User: Here is the target, a death domain-containing protein from Paenibacillaceae: MPTSCCHTVFTKEERFEYKNIWRELELRRISITEIEKGYQYLFPDDSETLRLLNEWIGMERRCCPFLTFTMIANNEDKAIRLQLTGNEEVKACLQNEIDENIKVLTTLSKETNSTC

And the starting antibody Fv: VH: QVQLQQSGPRLVRPSQTLSLTCAISGDSITNRFIAWSWIRQSPSRGLEWLGRTFYSGSWYDDYAVSVKSRITVNPDTSRNQFTLQLNSVTPEDTALYYCARPEASENDSYAYFAYWGQGTLVTVSS VL: QSALTQPASVSGSPGQSITISCTGTSSDEAYFNFVSWYQQHPDKAPKVLLYEVSKRASGVSSRFSGSKSGNTASLTISGLQAEDQADYHCSSLANARTLVFGGGTKLTVL

This is the structural model for those sequences.
Amino acid sequence: MPTSCCHTVFTKEERFEYKNIWRELELRRISITEIEKGYQYLFPDDSETLRLLNEWIGMERRCCPFLTFTMIANNEDKAIRLQLTGNEEVKACLQNEIDENIKVLTTLSKETNSTC
Amino acid sequence: QVQLQQSGPRLVRPSQTLSLTCAISGDSITNRFIAWSWIRQSPSRGLEWLGRTFYSGSWYDDYAVSVKSRITVNPDTSRNQFTLQLNSVTPEDTALYYCARPEASENDSYAYFAYWGQGTLVTVSS
Amino acid sequence: QSALTQPASVSGSPGQSITISCTGTSSDEAYFNFVSWYQQHPDKAPKVLLYEVSKRASGVSSRFSGSKSGNTASLTISGLQAEDQADYHCSSLANARTLVFGGGTKLTVL
Repeated sequence: MPTSCCHTVFTKEERFEYKNIWRELELRRISITEIEKGYQYLFPDDSETLRLLNEWIGMERRCCPFLTFTMIANNEDKAIRLQLTGNEEVKACLQNEIDENIKVLTTLSKETNSTC
Repeated sequence: QVQLQQSGPRLVRPSQTLSLTCAISGDSITNRFIAWSWIRQSPSRGLEWLGRTFYSGSWYDDYAVSVKSRITVNPDTSRNQFTLQLNSVTPEDTALYYCARPEASENDSYAYFAYWGQGTLVTVSS
Repeated sequence: QSALTQPASVSGSPGQSITISCTGTSSDEAYFNFVSWYQQHPDKAPKVLLYEVSKRASGVSSRFSGSKSGNTASLTISGLQAEDQADYHCSSLANARTLVFGGGTKLTVL
């Protein structure tokens, strides 16, 4: 099973939408914490963030079907947690995606010629 | 026992670079639950968060908008320490500088400061 | 200047309860869920009292409590003691990646 994310499953319109959603979520990301089988992201608990996360997960599952997505919204903490998990190869793939996000923050998104 | 020990010069000339070091004992700079921050305090502006660095699969930095063009926070894993560099200082950068970190927790946002260094009073003057 | 507004000073007598406010200028309550409070005695580093609005840091007395309504967070000190005389600071996320502090409040115990 391939463990690399592949954005080529998206149409041109979907890639544009994905880049916009990803940019909005990255601006809202409070923290990234390494966990045993992947990474946990912390987001503010508001309805727009939740909407963006649901849309992003729907699209990301098509690109990265090998990921397990766990979203935790606890009203008492008033924060949303998103865990992206998988095996060691999947964790390495997540690391590459994180590095790409850091490198393109100032130039918005690059064209997705992913390594699929 | 976590301890943060600061070092660096107390006098810096205008237009030069302020450089401070925070040495960490009792924990690793790559602790995945911790962000390592610099904070300063002056009578005119009170406490100011300046920036941070943290490791989560990669190194991240975040900087306050007011200093973003002049600041760098650098981790040094071999010495288990992190540094503040603030370029092109003016007398307005005169302050008591602290390094700080949160308490380790899997659910932490890094958004508070449980451990503080001893403070370094830096004067910027000719 | 500061995105967080605190009263410059408050005072109280031993045994009283006092409240210090911290008001943000942003309408985004979600970031204000990350308010923390610090006590600072002269010539000392700040000491965290509360984080995430109402969670007490390790070793902090239950006399210190916190709450939030909208863009205003409150630190309440019950059973005021002479040792509580200090400066008090709030902080919060300004956005997802940056933090701000309030201007500070000097508490005098009379």

Where do they meet?

Reply: The light chain covers the target's Ile30, Leu42 and Pro44. The heavy chain meets the strand from Ser31 to Glu34 and the helix from Gln95 to Ile102. H: and L: mark the binder's heavy and light chains, unprefixed residues are the target's, and numbering is sequential along each chain. All structures and binding effects here are computed, so they are presumably sensible estimates, but none is measured.

User: Does the swap H:S56K undermine what the starting design already does well?

Reply: Yes, it is predicted to undermine it severely. H:Ser56, in CDR-H2, sits against Ile32 and hydrogen-bonds to the backbone of Ile32 and Glu34. With lysine, no reliable binding pose emerges. Its long side chain probably cannot fit where the small hydroxyl does.

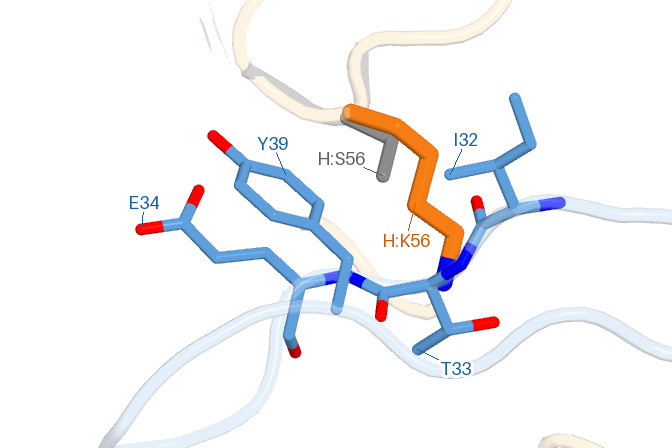
H:S56K on the earlier pose, with the old side chain gray, the new one orange, and target Ile32, Thr33, Glu34 and Tyr39 blue. Here and below, any dashes link polar atoms that lie close in one sampled model; the discussion ignores those that don't recur across predictions.

User: Does the antibody bind better with H:R32N?

Reply: No, far worse in the prediction. H:Arg32, in CDR-H1, donates a hydrogen bond to the Glu34 backbone. Asparagine may be too short to reach it, though the variant's placement is too uncertain to tell.

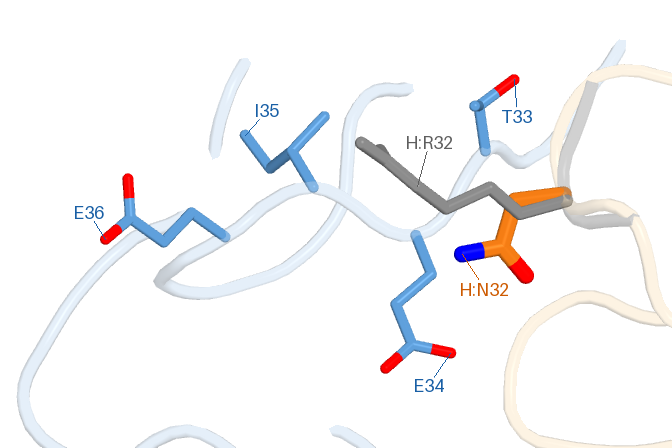
H:R32N on the earlier pose, with target Thr33 through Glu36.

User: With L:D28E and L:F34L, is binding tightened or loosened?

Reply: Greatly loosened, by the look of the prediction, with no dependable pose. Both swaps are in CDR-L1. Glutamate keeps the negative charge that L:Asp28 holds near Asp46, while leucine removes a ring resting on Ile30 and Leu42. Either could be responsible.

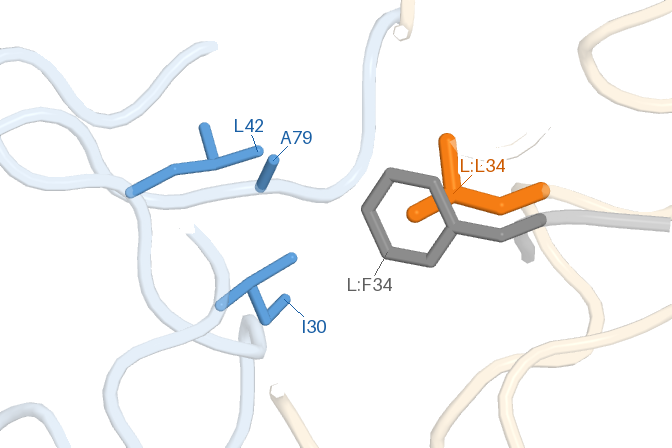
L:F34L on the earlier pose, with target Ile30, Leu42 and Ala79.

User: If L:Y31L were the only difference from the running best, would binding remain the same?

Reply: No, predicted binding would fall sharply. L:Tyr31 lies against Ile30 and Pro44, and the leucine variant cannot be placed with confidence. Flat aromatic rings often stack well on proline, which a branched side chain may fail to imitate.

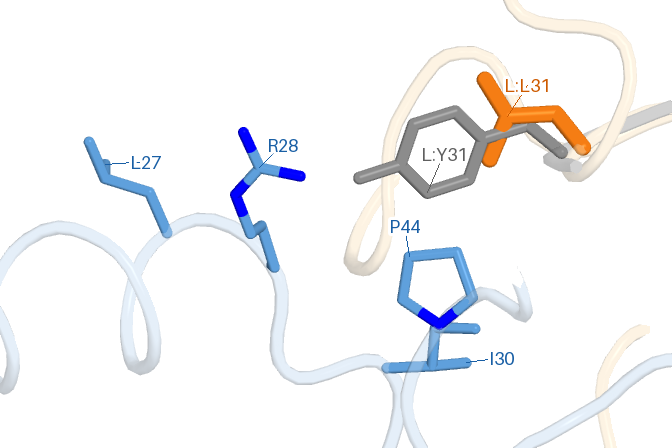
L:Y31L on the earlier pose, with target Ile30 and Pro44.

User: What's the binding verdict on H:S58T?

Reply: Indifferent: no real change is predicted. The CDR-H2 serine hydrogen-bonds to Asp99, whereas threonine, with its extra methyl, simply rests against it. The salt bridge from L:Lys55 to Asp77 also goes, suggesting that neither bond is decisive. The starting design remains the running best.

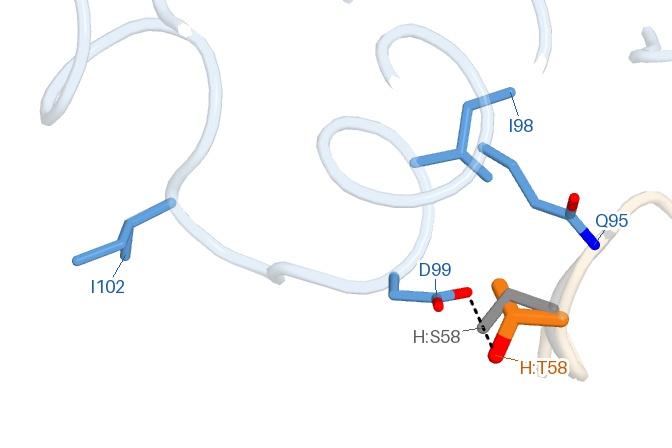
H:S58T with target Gln95, Ile98, Asp99 and Ile102.

User: What is the expected binding outcome of H:W59L?

Reply: Improved binding is expected, and this becomes the running best. Neither residue at this CDR-H2 position holds a steady target contact, but the pose shifts. H:Arg32 leaves the Glu34 backbone to meet Gln95 and form a salt bridge with Asp99, and H:Phe33 settles onto Ile32 as H:Ser56 releases it. Removing the bulky tryptophan may let the heavy chain seat differently.

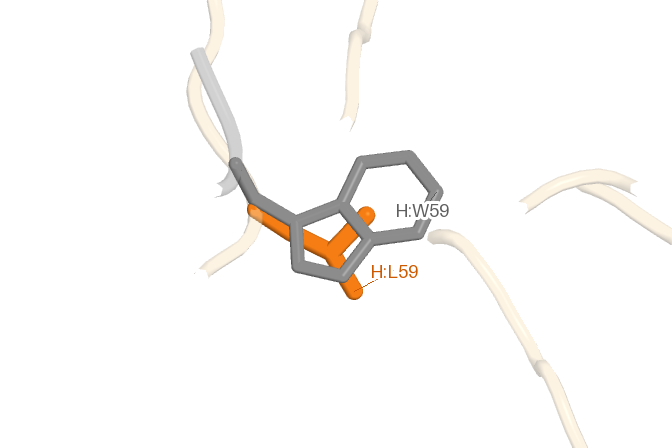
H:W59L, with the old binder laid onto the new pose.

User: Does H:Y110I undermine what the running best already does well?

Reply: Yes, modelled binding weakens. H:Tyr110, in CDR-H3, leans on Ser31 and hydrogen-bonds to Thr33. Isoleucine only grazes Ile30, probably for want of the ring's reach and its hydroxyl. H:Asp108 also loses its hydrogen bond to Gln40, and gains elsewhere, including a salt bridge from L:Glu52 to Arg81, do not compensate.

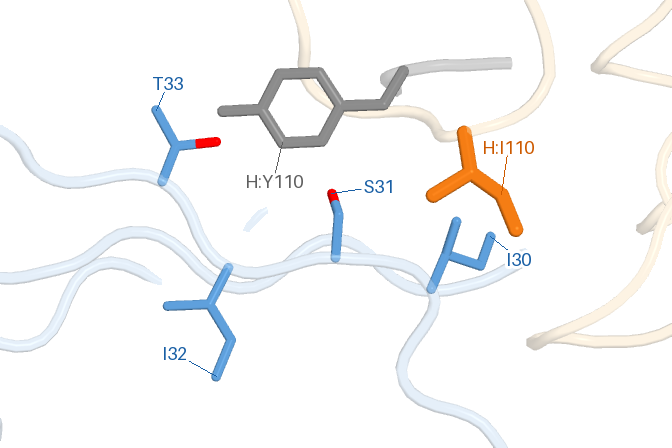
H:Y110I with target Ile30 through Thr33.

User: Does the antibody bind better with L:Y31M?

Reply: No, it is predicted to bind worse. Methionine keeps tyrosine's contact with Pro44 but loses Ile30, and several heavy-chain contacts rearrange. Together with the leucine step, this suggests that hydrophobicity alone is insufficient and that the broad ring matters.

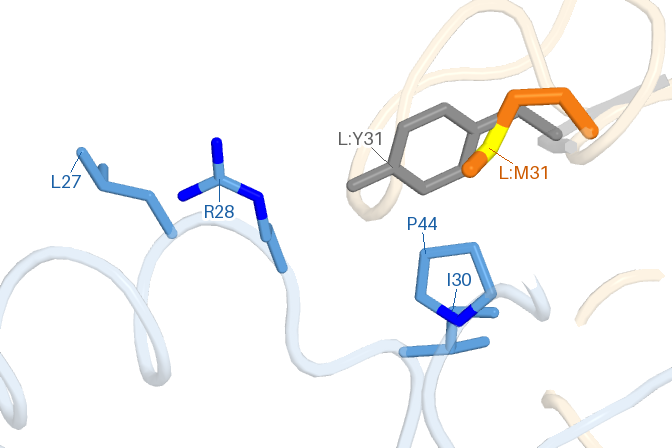
L:Y31M with target Leu27, Arg28, Ile30 and Pro44.

User: With H:G57Y and L:F34L, is binding tightened or loosened?

Reply: Much loosened, as computed, and no convincing pose remains. H:Gly57 just brushes Asp99, so tyrosine may crowd the helix or strain CDR-H2. Leucine again removes the ring over Ile30 and Leu42. Both pairs containing L:F34L fare badly, but neither isolates it.

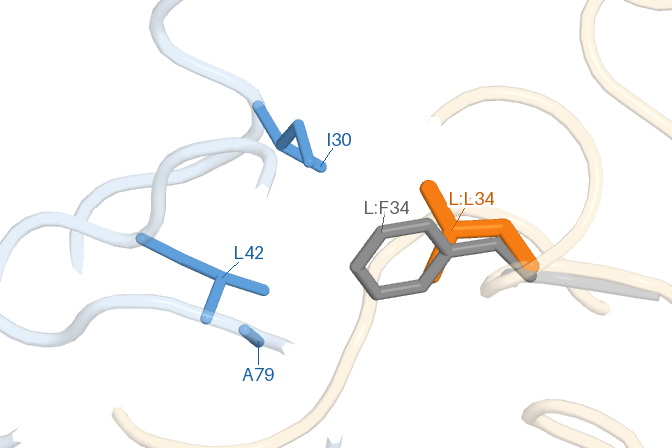
L:F34L on the earlier pose, with target Ile30, Leu42 and Ala79.

User: If H:S56E were the only difference from the running best, would binding remain the same?

Reply: No, it would be expected to decrease. In the shifted pose, H:Ser56 hydrogen-bonds to Asp99. Glutamate makes no lasting contact, plausibly because that aspartate repels it. Long side chains of either charge thus fare worse than serine here.

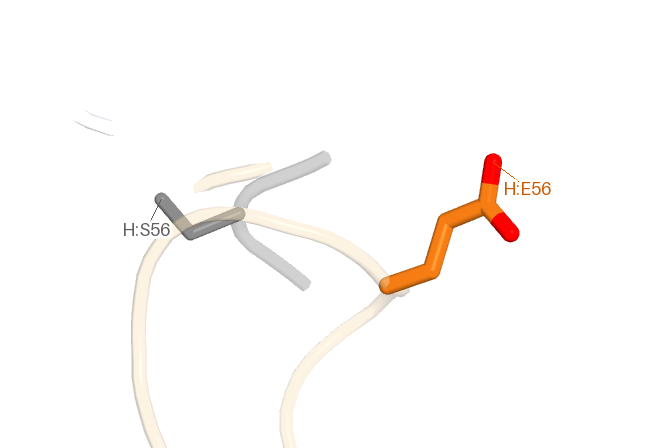
H:S56E, with the old binder laid onto the new pose.

User: What's the binding verdict on H:A35P?

Reply: Favorable: stronger binding is predicted, and it joins H:W59L in the running best. Neither alanine nor proline steadily touches the target. Elsewhere, L:Lys55 is no longer near the like-charged Arg81, while H:Tyr60 loses Thr106 and H:Tyr110 loses Ser31. These contacts do not clearly explain the gain; proline may stiffen CDR-H1 in a useful shape.

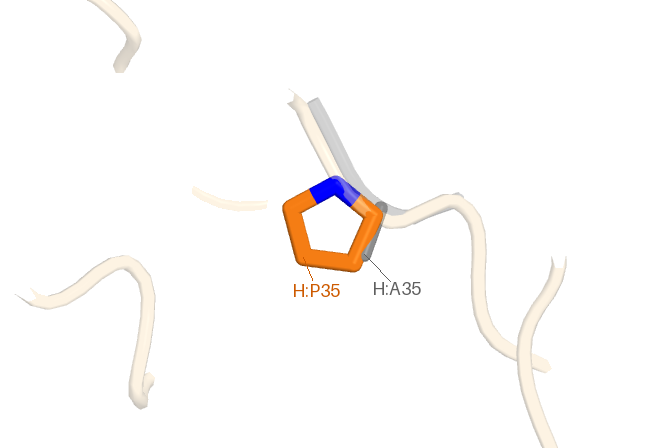
A close-up of H:A35P.

User: What is the expected binding outcome of H:L59D with L:L93E?

Reply: Greatly diminished binding is expected, with no trustworthy pose. In the running best, H:Leu59 now touches Ile102, and L:Leu93, in CDR-L3, touches Ile30. Acids against these hydrophobic side chains would probably shed water without gaining a partner, though each swap's share is unknown.

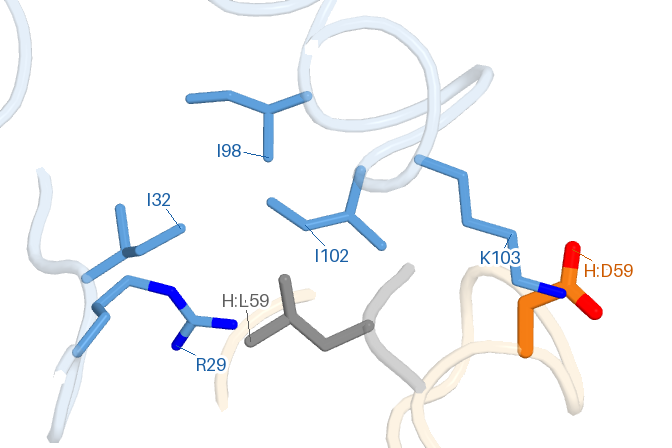
H:L59D on the earlier pose, with target Ile98, Ile102 and Lys103.

User: Does H:T30S undermine what the running best already does well?

Reply: No, it keeps pace in the prediction. Neither residue at this CDR-H1 position has a stable target contact, so losing a methyl seems to matter little. The swap is not carried forward.

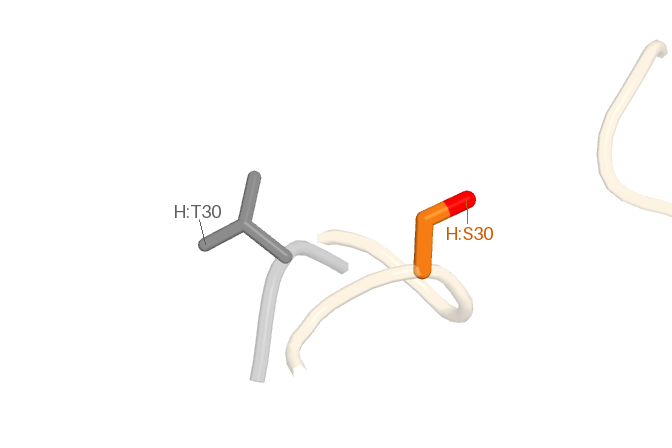
H:T30S, with the old binder laid onto the new pose.

User: Does the antibody bind better with L:A30K?

Reply: No, predicted binding is about the same. Lysine keeps alanine's contact with Pro44 and reaches Asp46, but it also brings positive charge near Arg28. The effects may cancel, and the running best keeps alanine.

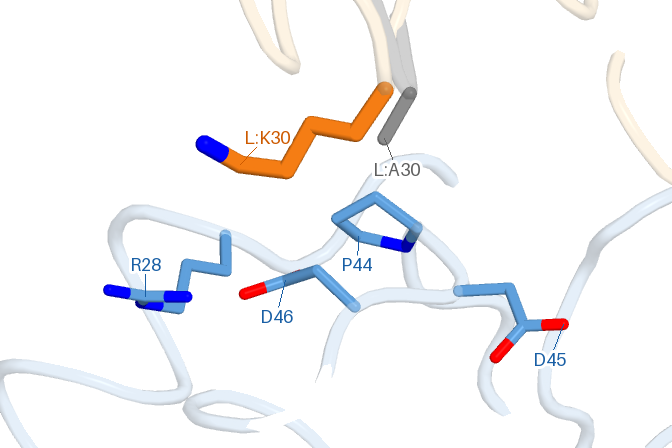
L:A30K with target Arg28, Pro44, Asp45 and Asp46.

User: With H:S109Y and L:Y31I, is binding tightened or loosened?

Reply: Markedly loosened, going by the prediction, which settles on no clear pose. H:Ser109, in CDR-H3, skims Ile30, Ser31 and Leu42, where tyrosine may not fit. Isoleucine removes the ring over Ile30 and Pro44. Earlier steps make that loss a suspect, but the two effects cannot be separated.

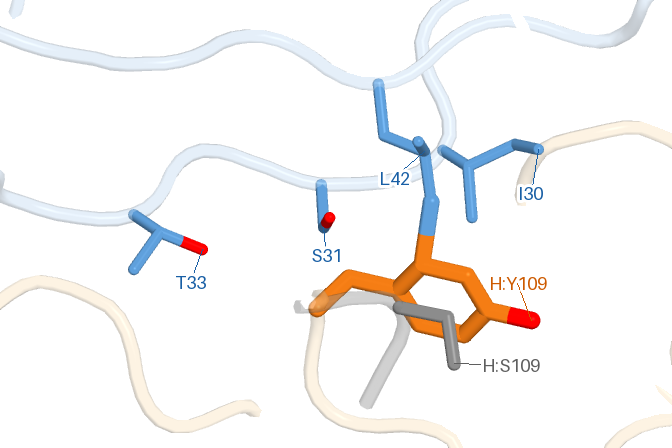
H:S109Y with target Ile30, Ser31, Thr33 and Leu42.

User: If H:F54T and H:L59F were the only differences from the running best, would binding remain the same?

Reply: No, computed binding would increase, and both swaps are kept. Neither H:Phe54 nor H:Thr54 steadily contacts the target, and H:Phe59 trades leucine's packing against Ile102 for a faint touch on Thr106. Meanwhile, H:Ser56 and the H:Gly57 backbone gain hydrogen bonds to Asp99. The pair may reshape CDR-H2 toward the helix, though neither swap can take the credit alone.

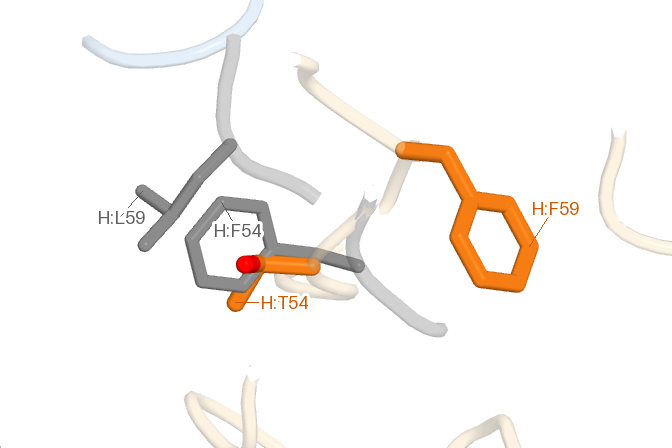
H:F54T and H:L59F, with the old binder laid onto the new pose.

User: Which design ranks highest overall?

Reply: The one carrying H:A35P, H:F54T and H:W59F relative to the start, with far better predicted binding and a confidently modelled interface: VH: QVQLQQSGPRLVRPSQTLSLTCAISGDSITNRFIPWSWIRQSPSRGLEWLGRTTYSGSFYDDYAVSVKSRITVNPDTSRNQFTLQLNSVTPEDTALYYCARPEASENDSYAYFAYWGQGTLVTVSS VL: QSALTQPASVSGSPGQSITISCTGTSSDEAYFNFVSWYQQHPDKAPKVLLYEVSKRASGVSSRFSGSKSGNTASLTISGLQAEDQADYHCSSLANARTLVFGGGTKLTVL

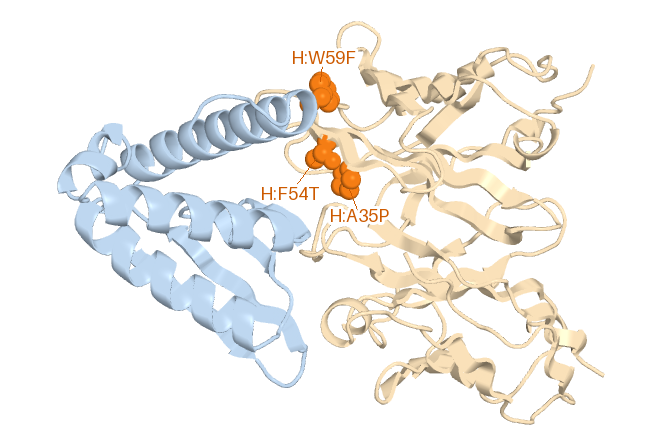
The final complex, with the target pale blue, the binder pale orange, and side chains that differ from the start as orange spheres.

User: What does this target want from a binder?

Reply: The predictions favor hydrophobic cover over Ile30, Leu42 and Pro44, supplied by L:Tyr31, L:Phe34 and L:Leu93, with the clearest evidence for the tyrosine ring. They also favor H:Tyr110 against Thr33. At the helix, Asp99 takes a long positive side chain, H:Arg32, and compact hydrogen-bond donors, H:Ser56 and the H:Gly57 backbone. Nearby, the rings of H:Phe33 and H:Tyr60 cover Ile98 and Ile102, although no step tests them.

The predictions disfavor replacing the interface tyrosines with nonaromatic residues, shortening H:Arg32, giving H:Ser56 a long charged replacement, and probably placing acids against the target's isoleucines. The favored swaps lie at heavy-chain positions with little direct contact, which suggests keeping the main contact residues and varying those that position them.